# Minibinder mutations against a DUF5615 domain-containing protein

The binder covers a surface made of an arginine-rich helix, a histidine-bearing loop and the adjoining strand on its target, a DUF5615 domain-containing protein from the PVC group. All structures and binding outcomes here come from computation, and none has been measured.

Target sequence: MKKVLIDECLPRRLIRDLHHYHVSTVPQRGWAGKKDSELLELASAEFDVFVTLDSNLAFQQNVSLLSLGIVVMHVKSSRYESLQPLIPSLVSTIENSVPGTVSDIG

Starting binder: FFEKFLERFKEEGFSIIYVSEDVLAVSFEGFDVVVQREEDGRFVVYIFDEDNEEITKKLVKKLKKILGSENLHIYKIDDDDNMKKLV

The two are predicted to dock like this:
């Protein structure tokens, strides 16, 4: 069972679509507002996959050394309706995610 | 783990959508519910509803009956992505 962390900018309604996994959100963990490097270190200790809209995160961090797979969603907005068409790709990408890799959707 | 609860959920009117060791997804009168088991034995439950407080109250009562009240946390998430703690 993969453990998935959803970044704070993403809608909580994704939890329903990702019911195949154990899902937590950044705010529920008390990690909102942390620096990217600190957030990824915390996430790597407990999660298998981190889902975000922030494409710069992979640029700025040495992801290949993490036990965490990162999934970046490319959308016009963070509204749930903009994410809905990508949900099948999101589920497939999470399932196939490998530690230390960055996957792009959208 | 959740396999032992399936009969209890079905008896209370839930339909089973997905079952794993740590996650149970069910439906009740059109409302989707996701139940997650934490490592420390707590249950974290998300109800996805559309402004029907009568059904929401039924759900909370049934979830307490099936899962117990002590290690249960229930949240409601609406279509505007507002999250409210119910338990």
């Amino acid at each position: 069972m993969k453990k998935v962390l959803i970044d704070e900018c993403l809608p909580r309604r994704l939890i329903r679509d990702l019911h195949h996994y154990h899902v937590s959100t950044v705010p529920q963990r008390g990690w909102a507002g942390k620096k990217d490097s600190e957030l990824l270190e915390l996430a790597s200790a407990e999660f298998d996959v981190f889902v975000t809209l922030d494409s710069n995160l992979a640029f700025q961090q040495n992801v290949s050394l993490l036990s965490l797979g990162i999934v970046v969603m490319h959308v016009k907005s963070s509204r749930y309706e903009s994410l809905q068409p990508l949900i099948p790709s999101l589920v497939s990408t999470i399932e196939n995610s490998v530690p230390g890799t960055v996957s792009d959707i959208g | 783990f959740f396999e032992k609860f399936l009969e209890r959920f079905k008896e209370e009117g839930f339909s089973i959508i997905y079952v794993s060791e740590d996650v149970l997804a069910v439906s009740f009168e059109g409302f989707d519910v996701v139940v997650q088991r934490e490592e420390d034995g707590r249950f974290v439950v998300y109800i996805f509803d559309e402004d029907n407080e009568e059904i929401t109250k039924k759900l909370v009562k049934k979830l307490k009956k099936i899962l117990g009240s002590e290690n249960l946390h229930i949240y409601k998430i609406d279509d505007d992505d507002n999250m409210k703690k119910l338990v």

Mutations are always in the binder. Each variant is built on and compared with the baseline, the best design up to that point.

## Methionine in place of Tyr18 and Val34, alanine in place of Val23, glutamate in place of Asp81

Predicted affinity decreases sharply. In strand 1, Met18 still rests against target His19 and His20, while Ala23 and Met34 pick up packing nearby. In strand 6, Asp81 pairs with target Arg12 through both a salt bridge and its own backbone. The longer glutamate loses that backbone bond and turns its charge to Arg13, which may contribute to the decline.

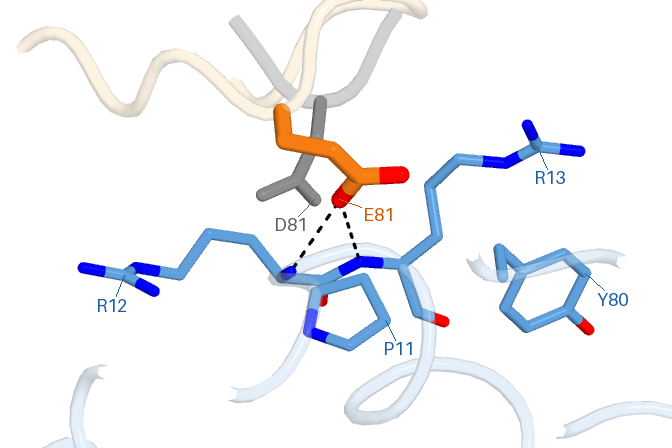
Glutamate in place of Asp81 by target Pro11, Arg12 and Arg13, with the old side chain gray, the new one orange and target residues blue. Throughout, dashed lines are the polar contacts of just the one model drawn; only those that persist from model to model count as bonds in the text.

## Glutamate in place of Ala25 and Asp81, methionine in place of Phe48, phenylalanine in place of Ile77

Predicted binding is weaker. Glu25 trades packing on target His19 for a hydrogen bond, Met48 stays against Ile15 and Arg16, and Phe77 shifts from Arg13 toward Ile15. Glu81 keeps the Arg12 salt bridge this time but again loses its own backbone bond, suggesting that the shorter aspartate fits better.

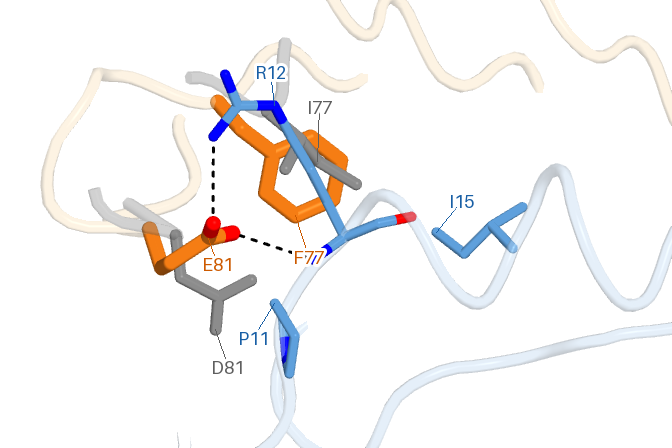
Glutamate in place of Asp81 and phenylalanine in place of Ile77 by target Pro11, Arg12 and Ile15, with the old binder overlaid on the new pose.

## Glutamate in place of Gln36, valine in place of Asp79

This pair lowers predicted affinity. Glu36, in strand 3, keeps its bond to the backbone of target Val23 and adds one to His22. Uncharged Val79, in a loop, gives up the salt bridge and backbone bond to target Arg13. Either mutation could be responsible.

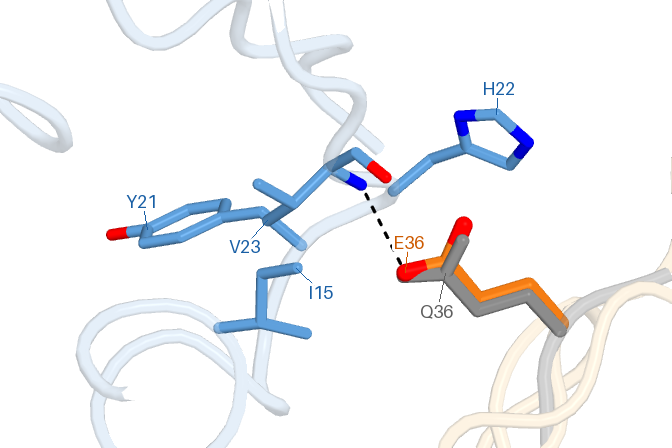
Glutamate in place of Gln36 by target Ile15, Tyr21, His22 and Val23.

## Histidine in place of Tyr18, glutamine in place of Asp22, phenylalanine in place of Arg37, arginine in place of Glu38

Predicted binding is much weaker. His18 packs against target His19 but no longer His20. Gln22 and Phe37 gain backbone bonds to target His22, yet Arg38 drops the glutamate's hydrogen bond to it, and binder Gln36 loses its bond to the target backbone. Disturbed bonding along strand 3 is a plausible cause.

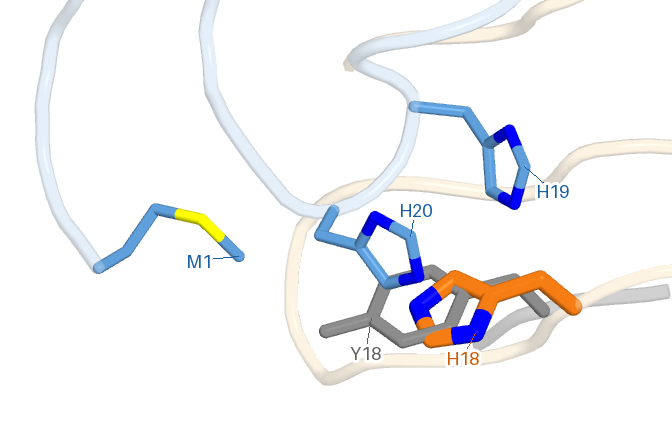
Histidine in place of Tyr18 by target Met1, His19 and His20.

## Tyrosine in place of Val23, proline in place of Ala25, histidine in place of Arg37, tyrosine in place of Asp79

Predicted affinity falls steeply, and the binder has no reliable placement. Ala25 normally lies against target His19, and proline, lacking a backbone NH, may disrupt strand 2 there. Tyrosine also adds considerable bulk where binder Val23 only grazes the target.

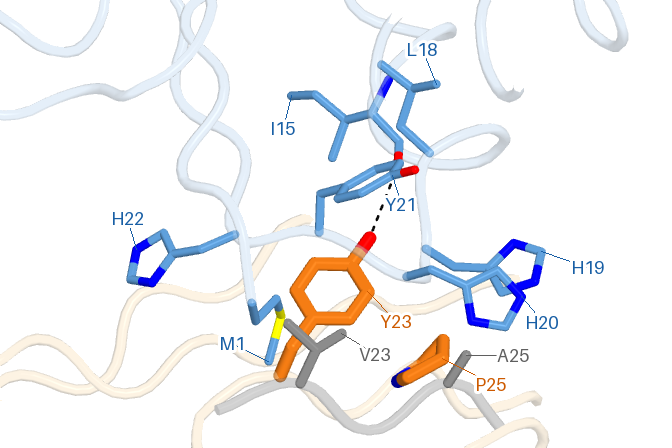
Tyrosine in place of Val23 and proline in place of Ala25 by target Met1, His19 and His22.

## Aspartate in place of Glu39, arginine in place of Lys61

Predicted binding is essentially unchanged, and the baseline stays. Either acid at loop position 39 forms a salt bridge with target Lys3, so charge seems to matter more than length. Position 61, in helix 2, makes no lasting target contact.

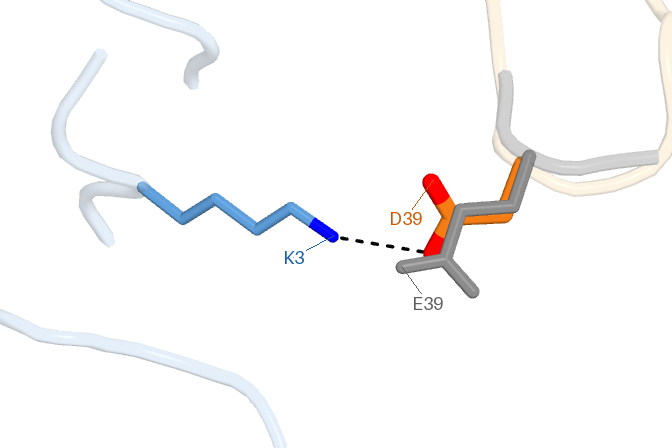
Aspartate in place of Glu39 by target Lys3.

## Histidine in place of Tyr18, glycine in place of Asp51, lysine in place of Glu53, leucine in place of Asp79

Predicted affinity increases, and all four mutations enter the baseline. His18 now packs against both target His19 and His20. Gly51 and Lys53 make no steady contact, but binder Glu50 gains a salt bridge to target Arg16, perhaps because their loop and helix rearrange. Leu79 gives up the bonds to target Arg13, so an acid there is evidently dispensable.

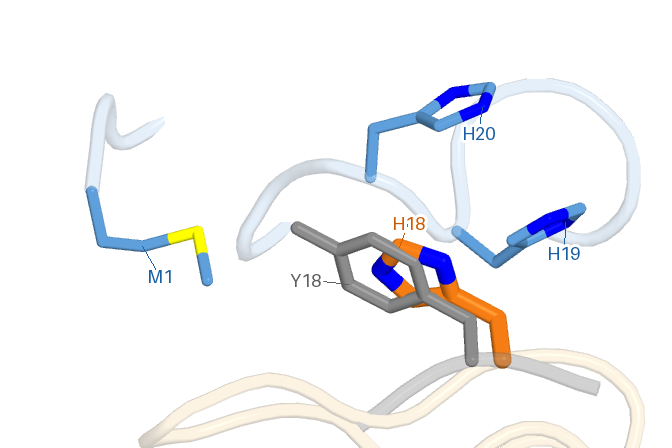
Histidine in place of Tyr18 by target Met1, His19 and His20.

## Glutamate in place of Ser20, valine in place of Asp22, histidine in place of Val34, isoleucine in place of Tyr46

The variant is predicted to bind far more weakly, with no dependable pose. Tyr46, in strand 4, covers target Ile15 and hydrogen-bonds to Gln28, whereas isoleucine has neither ring nor hydroxyl. His34 also puts a polar group near that hydrophobic patch. The individual effects cannot be separated.

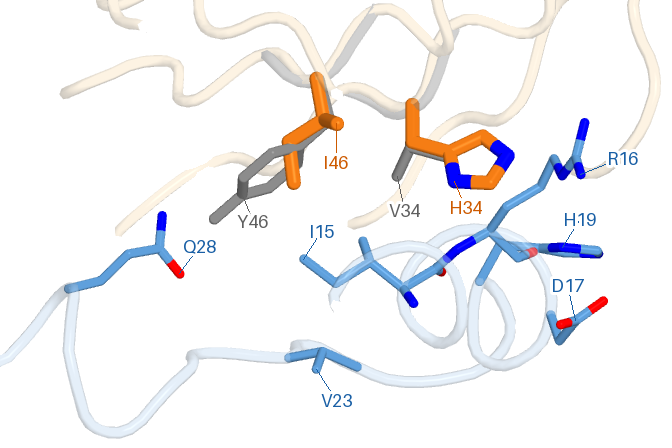
Histidine in place of Val34 and isoleucine in place of Tyr46 by target Ile15, Val23 and Gln28, with the variant overlaid on the earlier pose.

## Aspartate in place of Glu39, leucine in place of Phe43, alanine in place of Val60

Predicted binding is stronger, making this the new baseline. Asp39 keeps the salt bridge to target Lys3, as in the earlier neutral variant. Leu43 in strand 4 and Ala60 in helix 2 have no steady target contact, so the contacts leave the gain unexplained.

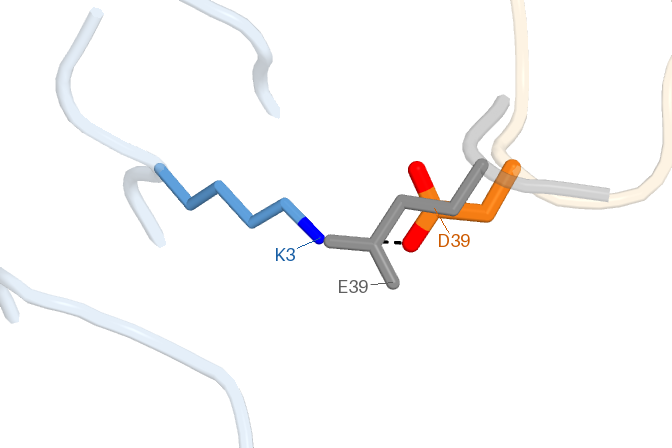
Aspartate in place of Glu39 by target Lys3.

## Phenylalanine in place of His18, glycine in place of Asn71, alanine in place of Lys76

Predicted affinity holds roughly level, and nothing is carried forward. Phe18 lies against target His19 and His20 as histidine does, suggesting that different rings can serve. Positions 71 and 76 make no steady contact. Binder Asp32 loses its salt bridge to target Arg16 without an evident net cost.

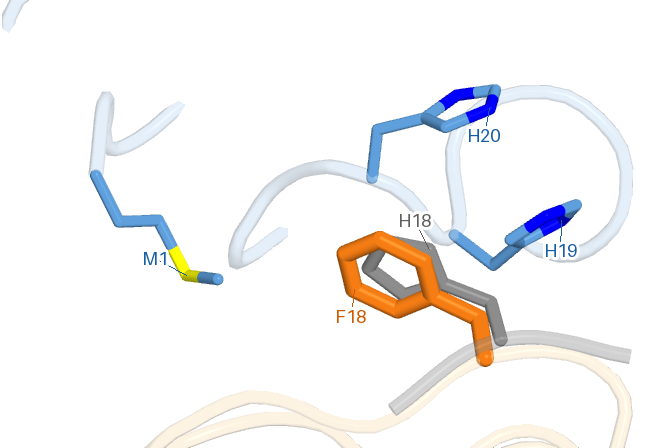
Phenylalanine in place of His18 by target Met1, His19 and His20.

## Isoleucine in place of Val23, asparagine in place of Glu38

There is little change in predicted binding, so the baseline stands. Ile23 stays on target Met1 and exchanges His19 for Tyr21 and His22. Asn38 preserves the hydrogen bond to target His22, which apparently needs no negative charge.

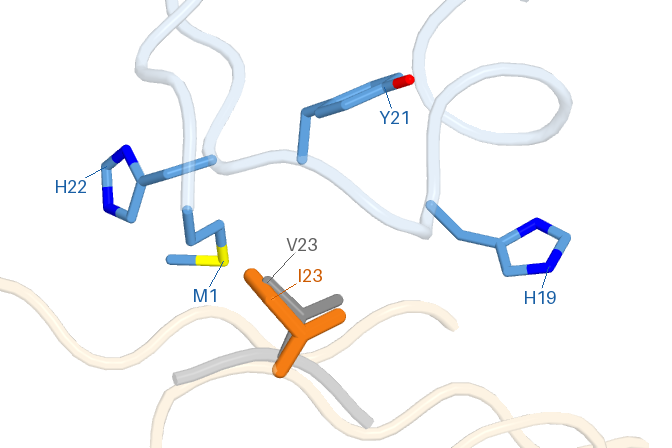
Isoleucine in place of Val23 by target Met1, His19, Tyr21 and His22.

## Leucine in place of Asp22, asparagine in place of Val87

Predicted affinity rises, and both mutations are kept. At loop position 22, aspartate packs only against target Met1, while leucine also reaches His22, and binder Arg37 gains a backbone bond to that histidine. A nonpolar side chain plausibly suits the methionine and ring better. Terminal Asn87 makes no steady contact, though an indirect effect remains possible.

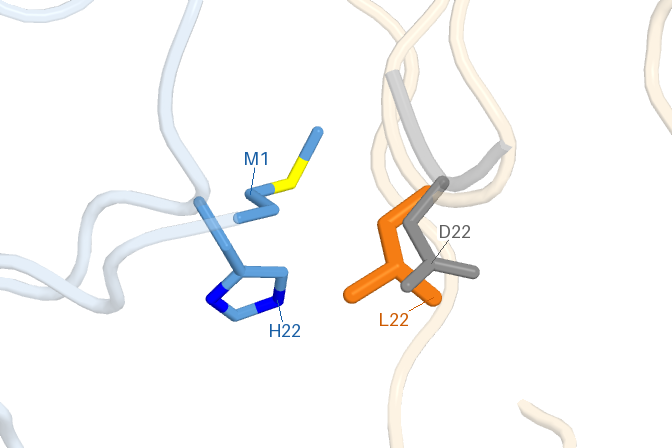
Leucine in place of Asp22 by target Met1 and His22.

## Proline in place of Asp32, glutamate in place of Asp39

Predicted binding weakens greatly, and the pose becomes uncertain. Glu39 has already proved compatible with target Lys3, so suspicion falls on Pro32. It removes the acid facing target Arg16 and, perhaps more importantly, may distort strand 3.

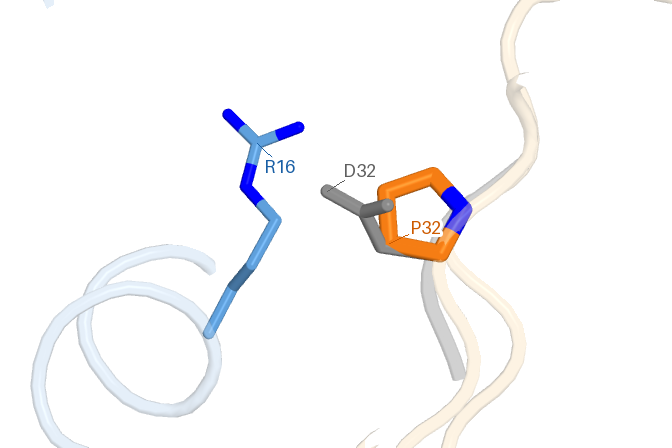
Proline in place of Asp32 by target Arg16, with the variant overlaid on the earlier pose.

## Valine in place of Ile17, lysine in place of Leu22, glutamate in place of Val23

A large decrease in predicted affinity follows. The shorter Val17 only brushes target His19, Lys22 largely withdraws from Met1 and His22, and Glu23 leaves Met1 and His19 for Tyr21. Binder Arg37 also loses its backbone bond. Charged side chains appear poorly suited to this patch.

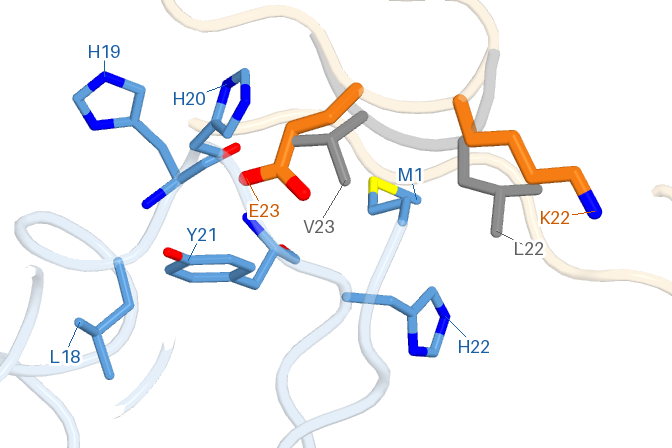
Glutamate in place of Val23 and lysine in place of Leu22 by target Met1, His19, Tyr21 and His22.

## Asparagine in place of Asp32, serine in place of Glu38, arginine in place of Glu50, alanine in place of Asp81

Predicted binding is far weaker, with no trustworthy pose. The mutations strip away acids that pair with target Arg12, Arg13 and Arg16, and shorten a hydrogen-bond partner of His22. Arg50 may also repel the arginines that Glu50 attracts.

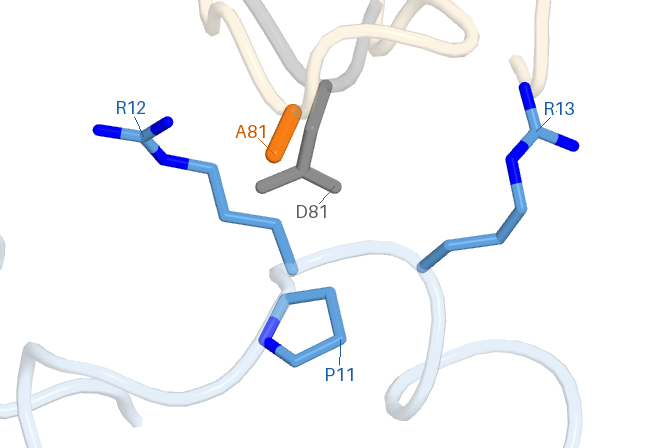
Alanine in place of Asp81 by target Pro11, Arg12 and Arg13, with the variant overlaid on the earlier pose.

## Asparagine in place of His18, tyrosine in place of Phe48, valine in place of Glu50, tryptophan in place of Met83

Predicted affinity decreases substantially. Asn18 bonds to the backbone of target His19 but lets go of His20. Tyr48 bonds to the Arg16 backbone but leaves Ile15. Val50 forfeits the salt bridges to target Arg13 and Arg16, and both Trp83 and binder Tyr46 stop packing against Gln28. The new hydrogen bonds seem insufficient to offset these losses.

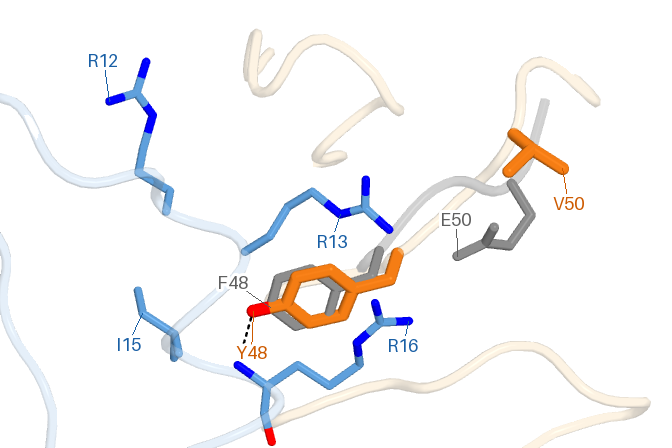
Tyrosine in place of Phe48 and valine in place of Glu50 by target Arg12, Arg13, Ile15 and Arg16.

## What this target wants from a binder

The best design carries His18, Leu22, Asp39, Leu43, Gly51, Lys53, Ala60, Leu79 and Asn87. Its interface is confidently modelled, and its predicted binding is much stronger than the starting binder's.

Best design: FFEKFLERFKEEGFSIIHVSELVLAVSFEGFDVVVQREDDGRLVVYIFDEGNKEITKKLAKKLKKILGSENLHIYKIDLDDNMKKLN

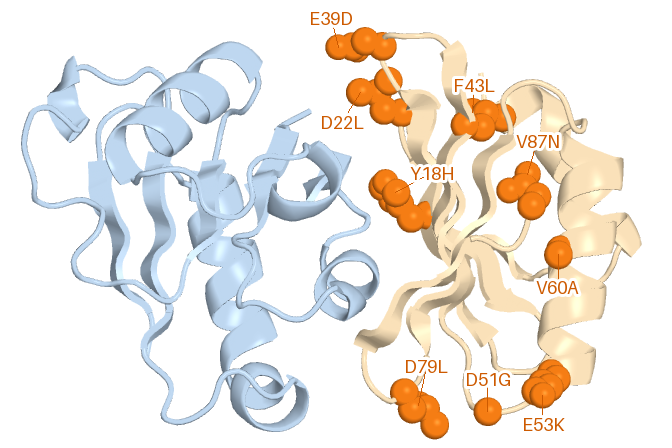
The final complex, with the target pale blue, the binder pale orange and side chains that differ from the start as orange spheres.

Since mutations came in groups, preferences at single positions are inferences. The predictions favor acids facing the target's positive charges: binder Asp81 at Arg12, Glu50 at Arg13 and Arg16, Asp32 at Arg16, and either acid at position 39 for Lys3.

They also favor binder Tyr46 and Phe48 over target Ile15, with Ile77 and Met83 against Arg12. Around target Met1, His19, His20 and His22, the preference is for a ring at binder position 18 and aliphatic side chains at 17, 22, 23 and 25. Binder Gln36 and a hydrogen-bonding residue at 38 hold the target's strand.

The predictions argue against proline in the contacting strands, charge at binder positions 22 and 23, lengthening Asp81, and removing the acid at position 50.